A nanobody against an actinomycete ABM domain protein

The nanobody covers a patch of an ABM domain-containing protein from Actinomycetes where helices, strands and a long loop meet. This surface mixes hydrophobic side chains with exposed backbone and a few charged groups. All structures and binding changes here come from a prediction model, not from laboratory measurement.

Target: MTVIVAGHLTMAPDDREEFLRGHRHIVEESRKAPGCVDLSISPDPLDPGRVNIFEHWESPQTLDDWRSVAPPPKCDVQINDGSMYKHDVAKSGPPFDA

Starting nanobody: QVQLVESGGGLVQPGGSLRLSCAASGITSSMYLMGWYRQAPGKQRELVARSLFRTNTEYADSVKGRFTISRDNDKSTVYLQMNSLKPEDTAVYYCNIAKIYVSGVRGEESWGQGTQVTVSS

A model of the two together, with the target as the first chain:
């Protein structure tokens, strides 16, 4: 059963670049971790203070294993708010209906 | 280091209400898992309610529908509104705050000293 963790964080627009720089190593290392299908931490194209987060893991165990070794960020940016959820994926398939 | 001060406990009759407050100092971001645990005499400490943001909340089954957690990020304060209190809610209530990184890794964790809630006729 695959797992998706997705959502967003908001911060001062002037801090977003520092946030992204401080998380670069986490993106690099997580993509090498066993069971990581994909992971991204990206600036929002419309809201300059928003960062979007997407994680896709082969199983809850691979996510937990990564979390046991993941490094901390290299920044201390204040996060003003956010919304983040973990989703248990019932079914995966091609993204376009026939 | 984060320091926590709880308040709002006391003695109430069954069916009554209390609002607990936990004021935090030393907070450097809003990425904290904040919440309340309780411990009754002779029992293990248990989760009551916790939240990451205003919308990411988790409640123990025994309090769902009766208790509401909320946060005031401007004051670095978390609240627990306890309605329809029952004698089995009697316990010492502890505020807890844990730094959470985007990766899901937990950082530094702090506990309050506890505030007594007693539900008795």
């Amino acid at each position: 059963m695959t797992v998706i963790v997705a959502g967003h964080l908001t911060m001062a627009p002037d801090d977003r670049e520092e946030f992204l720089r401080g998380h670069r190593h986490i993106v690099e290392e997580s993509r090498k971790a066993p069971g990581c299908v994909d992971l991204s931490i990206s600036p929002d194209p419309l809201d300059p203070g928003r960062v979007n987060i997407f994680e896709h893991w082969e199983s809850p165990q691979t996510l937990d294993d990564w979390r046991s070794v993941a490094p901390p960020p290299k920044c201390d940016v204040q996060i003003n708010d956010g919304s983040m959820y973990k989703h248990d994926v019932a079914k995966s398939g091609p993204p376009f209906d026939a | 280091q984060v320091q926590l001060v709880e308040s709002g406990g006391g003695l109430v009759q069954p069916g009554g209400s209390l609002r607990l407050s936990c004021a935090a100092s030393g907070i450097t971001s809003s990425m904290y898992l904040m919440g309340w645990y309780r411990q009754a005499p002779g029992k293990q400490r248990e989760l009551v309610a916790r939240s990451l943001f205003r919308t990411n909340t988790e409640y123990a089954d025994s309090v769902k529908g009766r208790f509401t957690i909320s946060r005031d990020n401007d004051k670095s304060t978390v609240y627990l509104q306890m309605n329809s209190l029952k004698p089995e809610d009697t316990a010492v209530y502890y505020c807890n705050i844990a730094k959470i990184y985007v990766s899901g890794v937990r950082g530094e964790e702090s506990w309050g000293q506890g505030t007594q809630v007693t539900v008795s006729s």

Numbering runs sequentially along each chain, without an antibody scheme. Substitutions are always in the nanobody, and the residues they contact are the target's. Each design is built on and compared with the baseline, the best sequence so far.

Design 1. CDR2 takes phenylalanine 53 to asparagine and threonine 55 to aspartate. Phe53 lies against Leu9, Ile79, Asp81 and Gly82, while the Thr55 backbone hydrogen-bonds to Tyr85. Predicted binding is weaker, and the baseline stays. The model cannot place the nanobody reliably. Losing the ring's hydrophobic contacts is a plausible cause, though the aspartate may contribute.

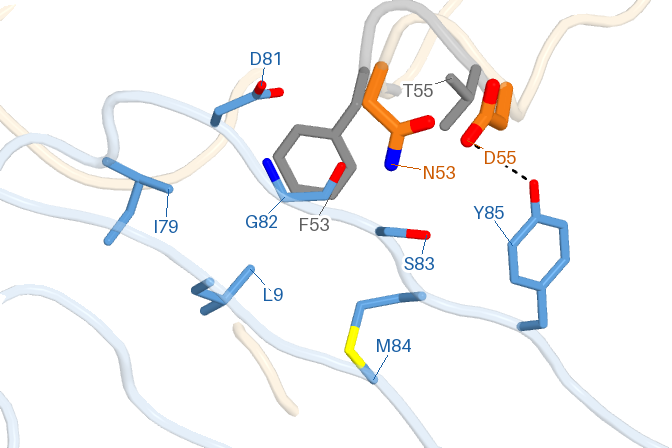
Phenylalanine 53 to asparagine and threonine 55 to aspartate near Leu9, Ile79 and Tyr85, with old side chains gray, new ones orange and target residues blue. Only one of the repeated predictions is pictured each time, with dashes for its possible hydrogen bonds; the text counts only contacts that most of the models share.

Design 2. The substitutions are threonine 28 to asparagine and serine 103 to leucine. Thr28 grazes Asp76, and the Ser103 backbone bonds to Arg67. The design ranks level and is set aside. Leu103 keeps that bond and reaches Ile26, Leu39, Ile41 and Glu55, but the nanobody's Ser30 loses its bond to Ile79, perhaps offsetting the gain.

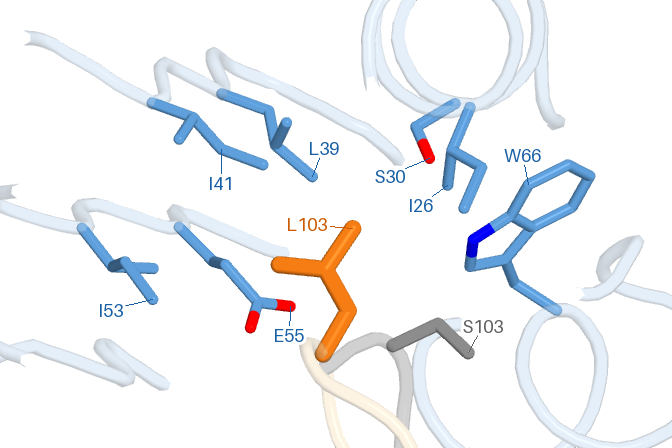
Serine 103 to leucine, with the target's Ile26, Leu39, Ile41 and Glu55.

Design 3. In CDR1, serine 29 to phenylalanine accompanies serine 30 to aspartate. Ser29 has no stable partner, while Ser30 touches Ile79 and bonds to its backbone. Predicted binding is about the same, so neither is kept. Both new side chains only brush the target's loop, suggesting that Ser30's bond is dispensable.

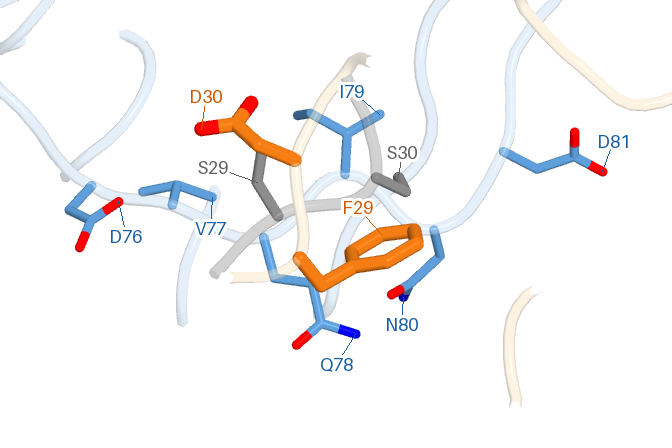
Serine 29 to phenylalanine and serine 30 to aspartate, beside the target's Gln78 and Ile79.

Design 4. Serine 30 to threonine is paired with arginine 54 to lysine. Ser30 bonds to Ile79, and Arg54 forms a salt bridge with Asp81. The rank is essentially unchanged, as is the baseline. Thr30 preserves the hydrogen bond with its own hydroxyl, while Lys54 hardly reaches Asp81, so the bridge seems to add little here.

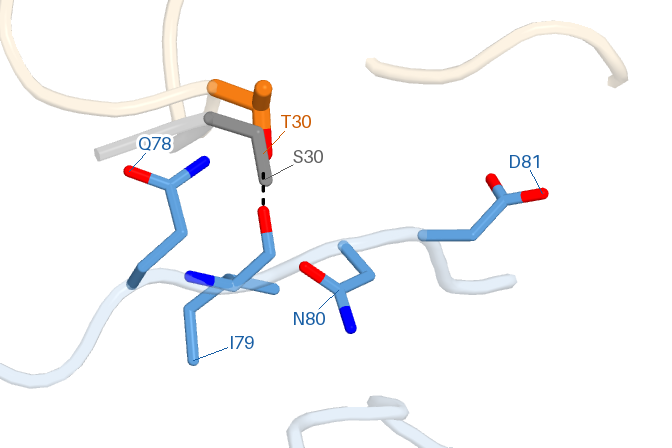
Serine 30 to threonine, near the target's Ile79.

Design 5. This combines serine 30 to aspartate, phenylalanine 53 to tyrosine, tyrosine 101 to serine and glycine 104 to serine. The old residues touch, respectively, Ile79, the patch around Leu9, Pro72 and Pro73, and, faintly, Arg67. The design is expected to be a much weaker binder and is dropped. No dependable pose emerges. Asp30 is tolerated in design 3, so suspicion falls on the other three.

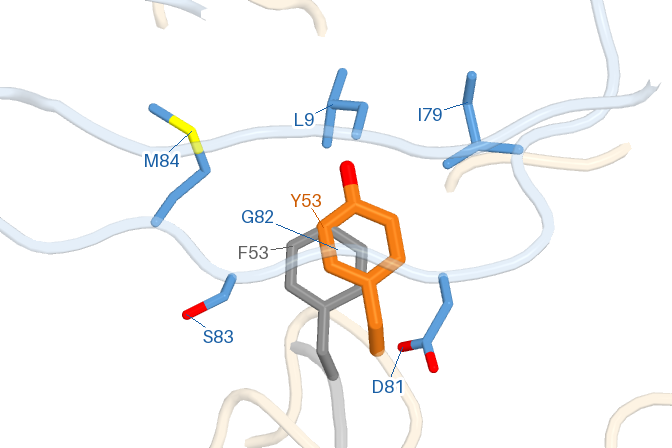
Phenylalanine 53 to tyrosine, among the target's Leu9, Ile79, Asp81 and Gly82.

Design 6. The only substitution is threonine 55 to serine, where the backbone bonds to Tyr85. It ranks alongside the baseline and is not adopted. Ser55 only skims Gly82 and Tyr85, so threonine's methyl group appears unimportant.

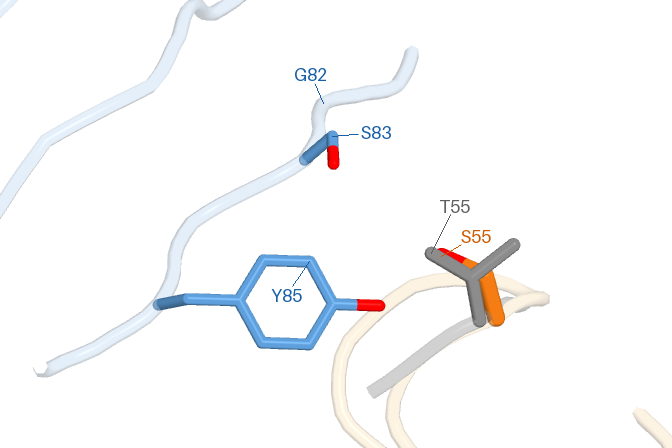
Threonine 55 to serine, beside the target's Gly82 and Tyr85.

Design 7. CDR1 takes serine 29 to asparagine and serine 30 to glycine. Of the two serines, only Ser30 holds the target, at Ile79. Predicted binding is stronger, and this becomes the baseline. Asn29 bonds to the Asp76 backbone and rests along Asp76, Val77 and Gln78. Glycine may let the loops approach more closely, although neither substitution is tested alone.

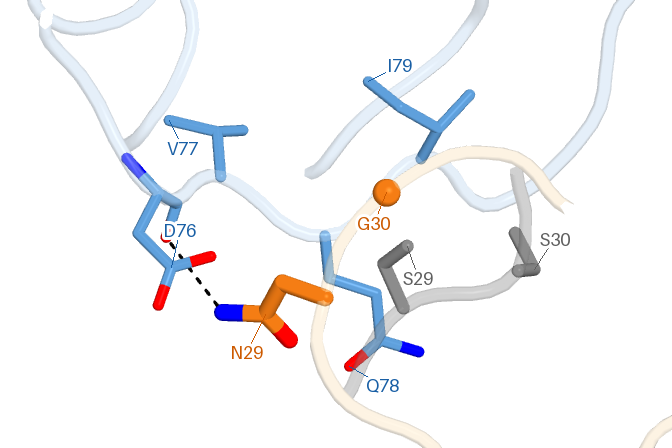
Serine 29 to asparagine and serine 30 to glycine along the target's Asp76 to Ile79, with the old binder overlaid on the new pose.

Design 8. The substitutions are glycine 30 to aspartate, phenylalanine 53 to tyrosine, asparagine 56 to tyrosine and tyrosine 101 to phenylalanine. Gly30 brushes Val77 to Ile79, Phe53 covers the Leu9 patch, Asn56 bonds to the Met84 backbone, and Tyr101 touches Pro73. The design ranks far lower and is discarded. Its pose is unresolved. Tyr53 recurs from design 5, and its hydroxyl may fit poorly, but both designs also alter positions 30 and 101.

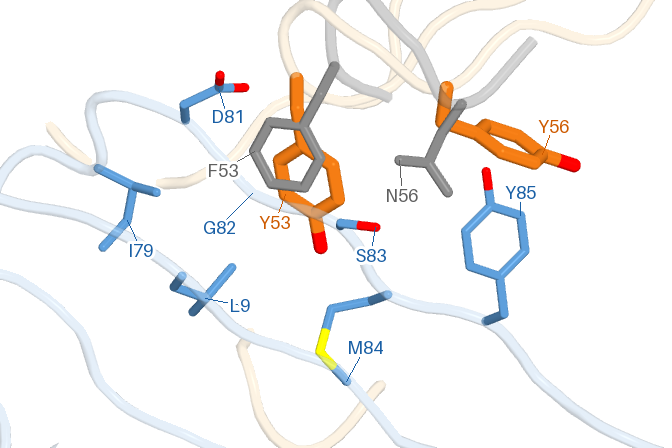
Phenylalanine 53 to tyrosine and asparagine 56 to tyrosine, near the target's Leu9, Met84 and Tyr85.

Design 9. Asparagine 29 to serine joins three CDR3 substitutions: valine 102 to isoleucine, serine 103 to glycine and valine 105 to arginine. Asn29 holds Asp76, Val102 touches Phe19, His23 and Ile53, Ser103 meets Ile26, and Val105 meets Ala70. Predicted binding is comparable, and the baseline stands. Ile102 reaches Leu9, Ile41, Ile53 and Met84, and the Gly103 backbone bonds to Trp66. Ser29 nearly lets go of Asp76, possibly cancelling those gains.

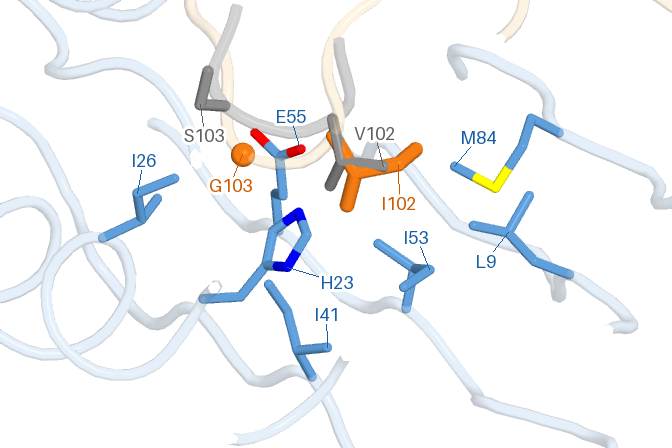
Valine 102 to isoleucine and serine 103 to glycine, near the target's Leu9, Ile41, Ile53 and Met84.

Design 10. Valine 105 to asparagine replaces a side chain resting on Ala70. The design is superior by the score and becomes the baseline. Asn105 lies against Arg67 and Ser68, with a backbone-to-backbone bond to Arg67. The nanobody's Ser103 gains bonds to Glu55 and Trp66, and its Val102 reaches Ile41, so the benefit probably comes from reseating the CDR3 tip.

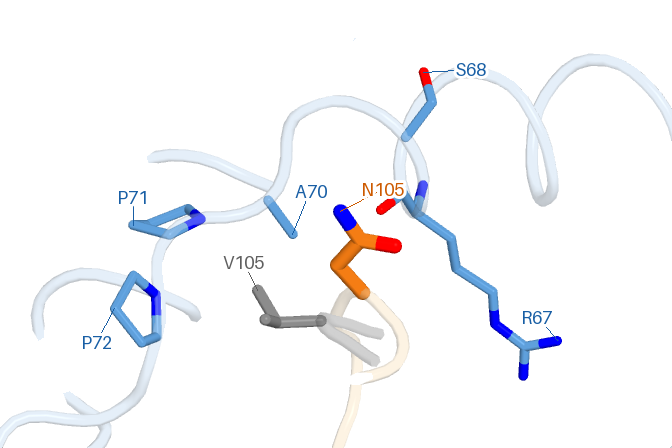
Valine 105 to asparagine, beside the target's Arg67, Ser68 and Ala70.

Design 11. Valine 102 to phenylalanine enlarges a residue that contacts Ile41 and Ile53. This ranks lower and is not kept. The ring adds His23 and Glu55, but the nanobody's Ser103 loses its bonds to Glu55 and Trp66, and its Gly30 loses one to Val77. In this version of the loop, the ring seems to displace its neighbor.

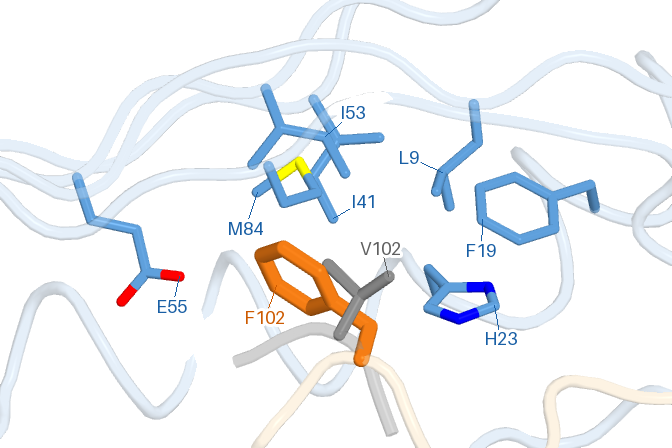
Valine 102 to phenylalanine, among the target's His23, Ile41, Ile53 and Glu55.

Design 12. This combines tyrosine 32 to histidine, valine 102 to phenylalanine, serine 103 to proline and asparagine 105 to glycine. Tyr32 has no lasting contact, Val102 touches Ile41 and Ile53, Ser103 bonds to Glu55 and Trp66, and Asn105 bonds to Arg67. The design is expected to be a stronger binder, and all four carry forward. Phe102 now meets Val5 and Met84, while Pro103 nestles against Ile26, Leu39, Ile41, Ile53 and Glu55. The nanobody's Gly30 gains backbone bonds to Gln78 and Ile79, and His32 makes no steady contact. Rigid proline and flexible glycine may reshape the tip so that the ring fits, though no single substitution can be credited.

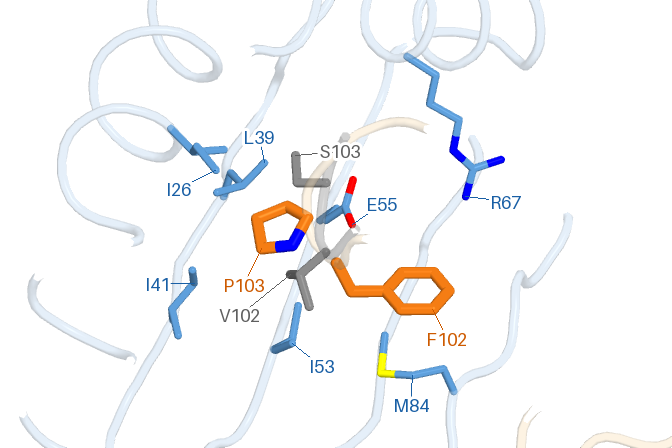
Valine 102 to phenylalanine and serine 103 to proline, with the target's Ile26, Leu39, Ile41, Ile53 and Met84.

Design 13. Threonine 55 to proline alters a residue bonded to the Gly82 backbone and to Tyr85. Predicted binding holds steady, and threonine stays. Pro55 keeps the backbone bond to Tyr85 and trades the Gly82 bond for contact with Ser83, apparently an even exchange.

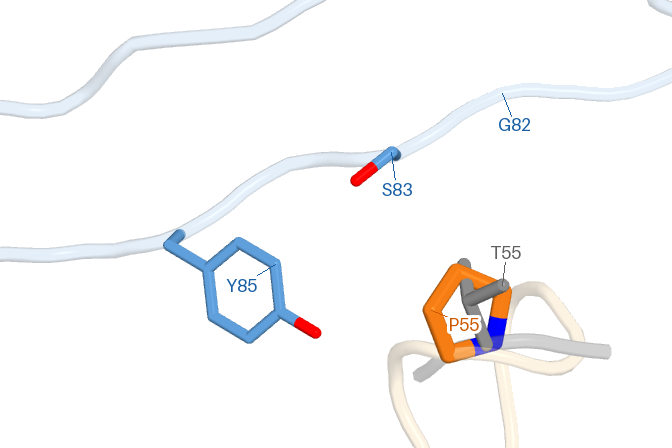
Threonine 55 to proline, beside the target's Gly82, Ser83 and Tyr85.

Design 14. The substitutions are asparagine 29 to aspartate, glycine 30 to alanine, arginine 54 to asparagine and phenylalanine 102 to serine. Asn29 and Gly30 bond along Asp76 to Ile79, Arg54 pairs with Asp81, and Phe102 touches Val5 and Met84. The design is inferior by the score and is dropped. Asp29 leaves Asp76, perhaps repelled by the like charge, and Ala30 keeps only the Ile79 bond. The salt bridge disappears and Ser102 makes only faint contacts, so several losses may contribute.

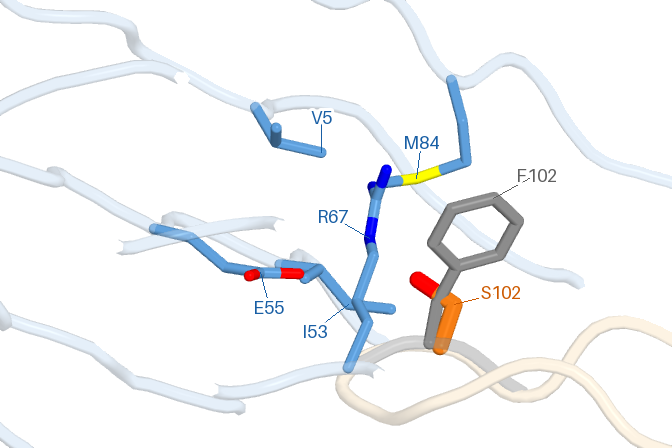
Phenylalanine 102 to serine, near the target's Val5 and Met84.

Design 15. Glutamate 108 to arginine reverses a charge that has no steady target partner. The rank is similar, and the baseline remains. Arg108 also finds no partner, which probably explains the indifference.

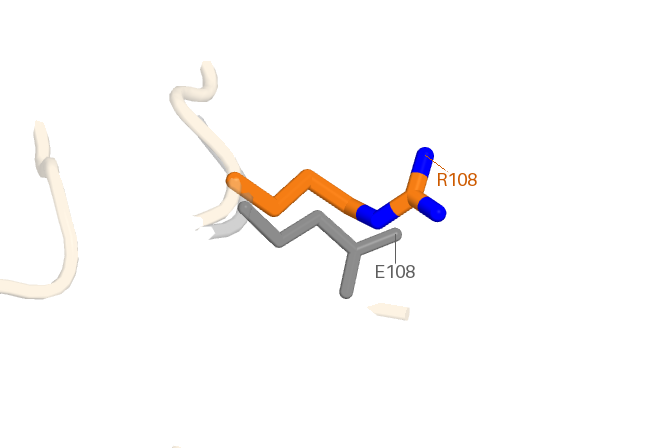
Glutamate 108 to arginine, with no target residue near enough to draw.

Design 16. Threonine 55 to proline returns with alanine 98 to lysine. Thr55 bonds to Gly82 and Tyr85, while Ala98 has no regular contact. Predicted binding is about equal, so neither is retained. Pro55 behaves as before, and Lys98 stays off the target. The nanobody's Arg106 gains a salt bridge with Asp64, to no evident net benefit.

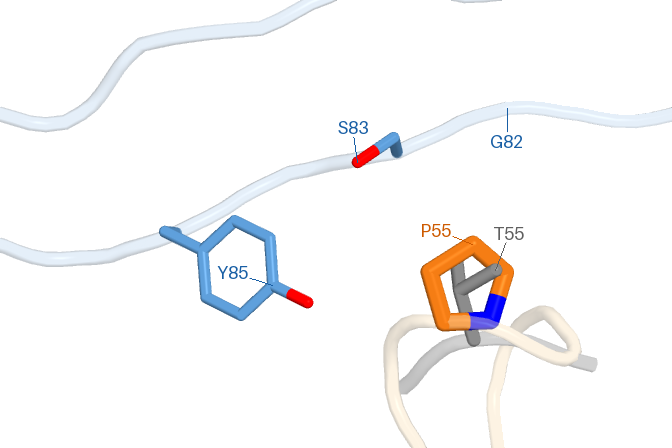
Threonine 55 to proline, with the target's Gly82, Ser83 and Tyr85.

Design 17. This combines glycine 30 to valine, arginine 54 to lysine, glycine 104 to serine and glycine 105 to aspartate. Gly30 bonds to Val77, Gln78 and Ile79, Arg54 pairs with Asp81, and the CDR3 glycines lightly touch Arg67 and Ala70. The design ranks much lower and is discarded. Val30 loses its hold, and the nanobody's Asn29 releases Asp76, although Ser104 rests on Arg67. Since Lys54 is tolerated in design 4, the likelier cause is added bulk where glycines allow a close fit.

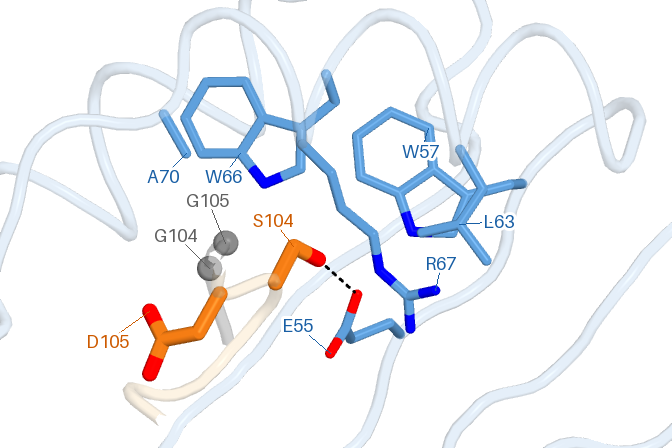
Glycine 104 to serine and glycine 105 to aspartate, near the target's Trp66, Arg67 and Ala70.

Design 18. Asparagine 29 to serine is paired with phenylalanine 102 to alanine. Asn29 bonds to both the backbone and side chain of Asp76, and Phe102 lies on Val5 and Met84. Predicted binding is far weaker, and the baseline stays. Ser29 keeps one bond to Asp76, Ala102 scarcely touches the target, and the nanobody's Gly30 loses its bonds to Gln78 and Ile79. Loosening CDR1 and CDR3 together probably explains the drop.

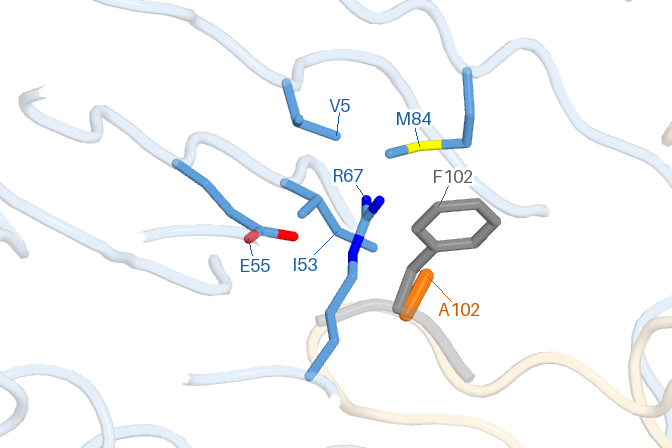
Phenylalanine 102 to alanine, near the target's Val5, Ile53 and Met84.

Design 12 is the best overall. It carries Asn29, Gly30, His32, Phe102, Pro103 and Gly105 and ranks far above the start, though its predicted interface is only moderately confident.

Final nanobody: QVQLVESGGGLVQPGGSLRLSCAASGITNGMHLMGWYRQAPGKQRELVARSLFRTNTEYADSVKGRFTISRDNDKSTVYLQMNSLKPEDTAVYYCNIAKIYFPGGRGEESWGQGTQVTVSS

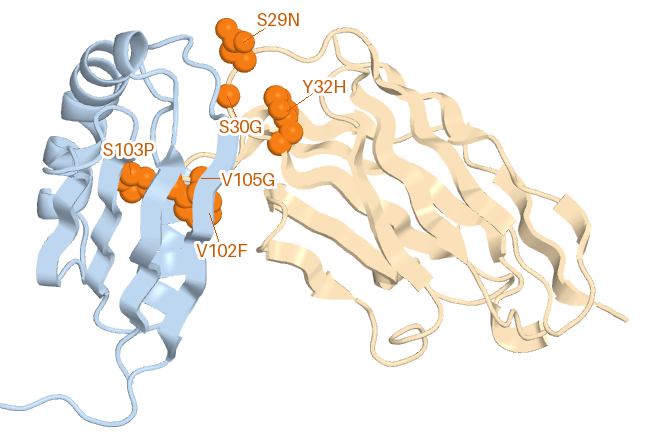
The final complex, with the target pale blue, the nanobody pale orange and side chains that differ from the start as orange spheres.

The predictions favor a binder that pairs hydrogen bonds along the target's Asp76 to Ile79 loop with hydrophobic packing beside it. In CDR1, that means a neutral amide at 29 and glycine at 30. In CDR2, the favored residues are Phe53 over the target's Leu9 and Ile79, and Asn56 at the Met84 backbone. In CDR3, they are Tyr101 on the target's Pro72 and Pro73, Phe102 on Val5 and Met84, and Pro103 in the hollow around Ile26, Leu39, Ile41 and Ile53, followed by two glycines. Nanobody positions 55, 98 and 108 tolerate change, and added salt bridges show no clear benefit.

The predictions disfavor phenylalanine at 102 without the accompanying loop changes. They also disfavor polar replacements at 53, very small residues at 102 and side chains at the final glycines, though that evidence comes from combined substitutions.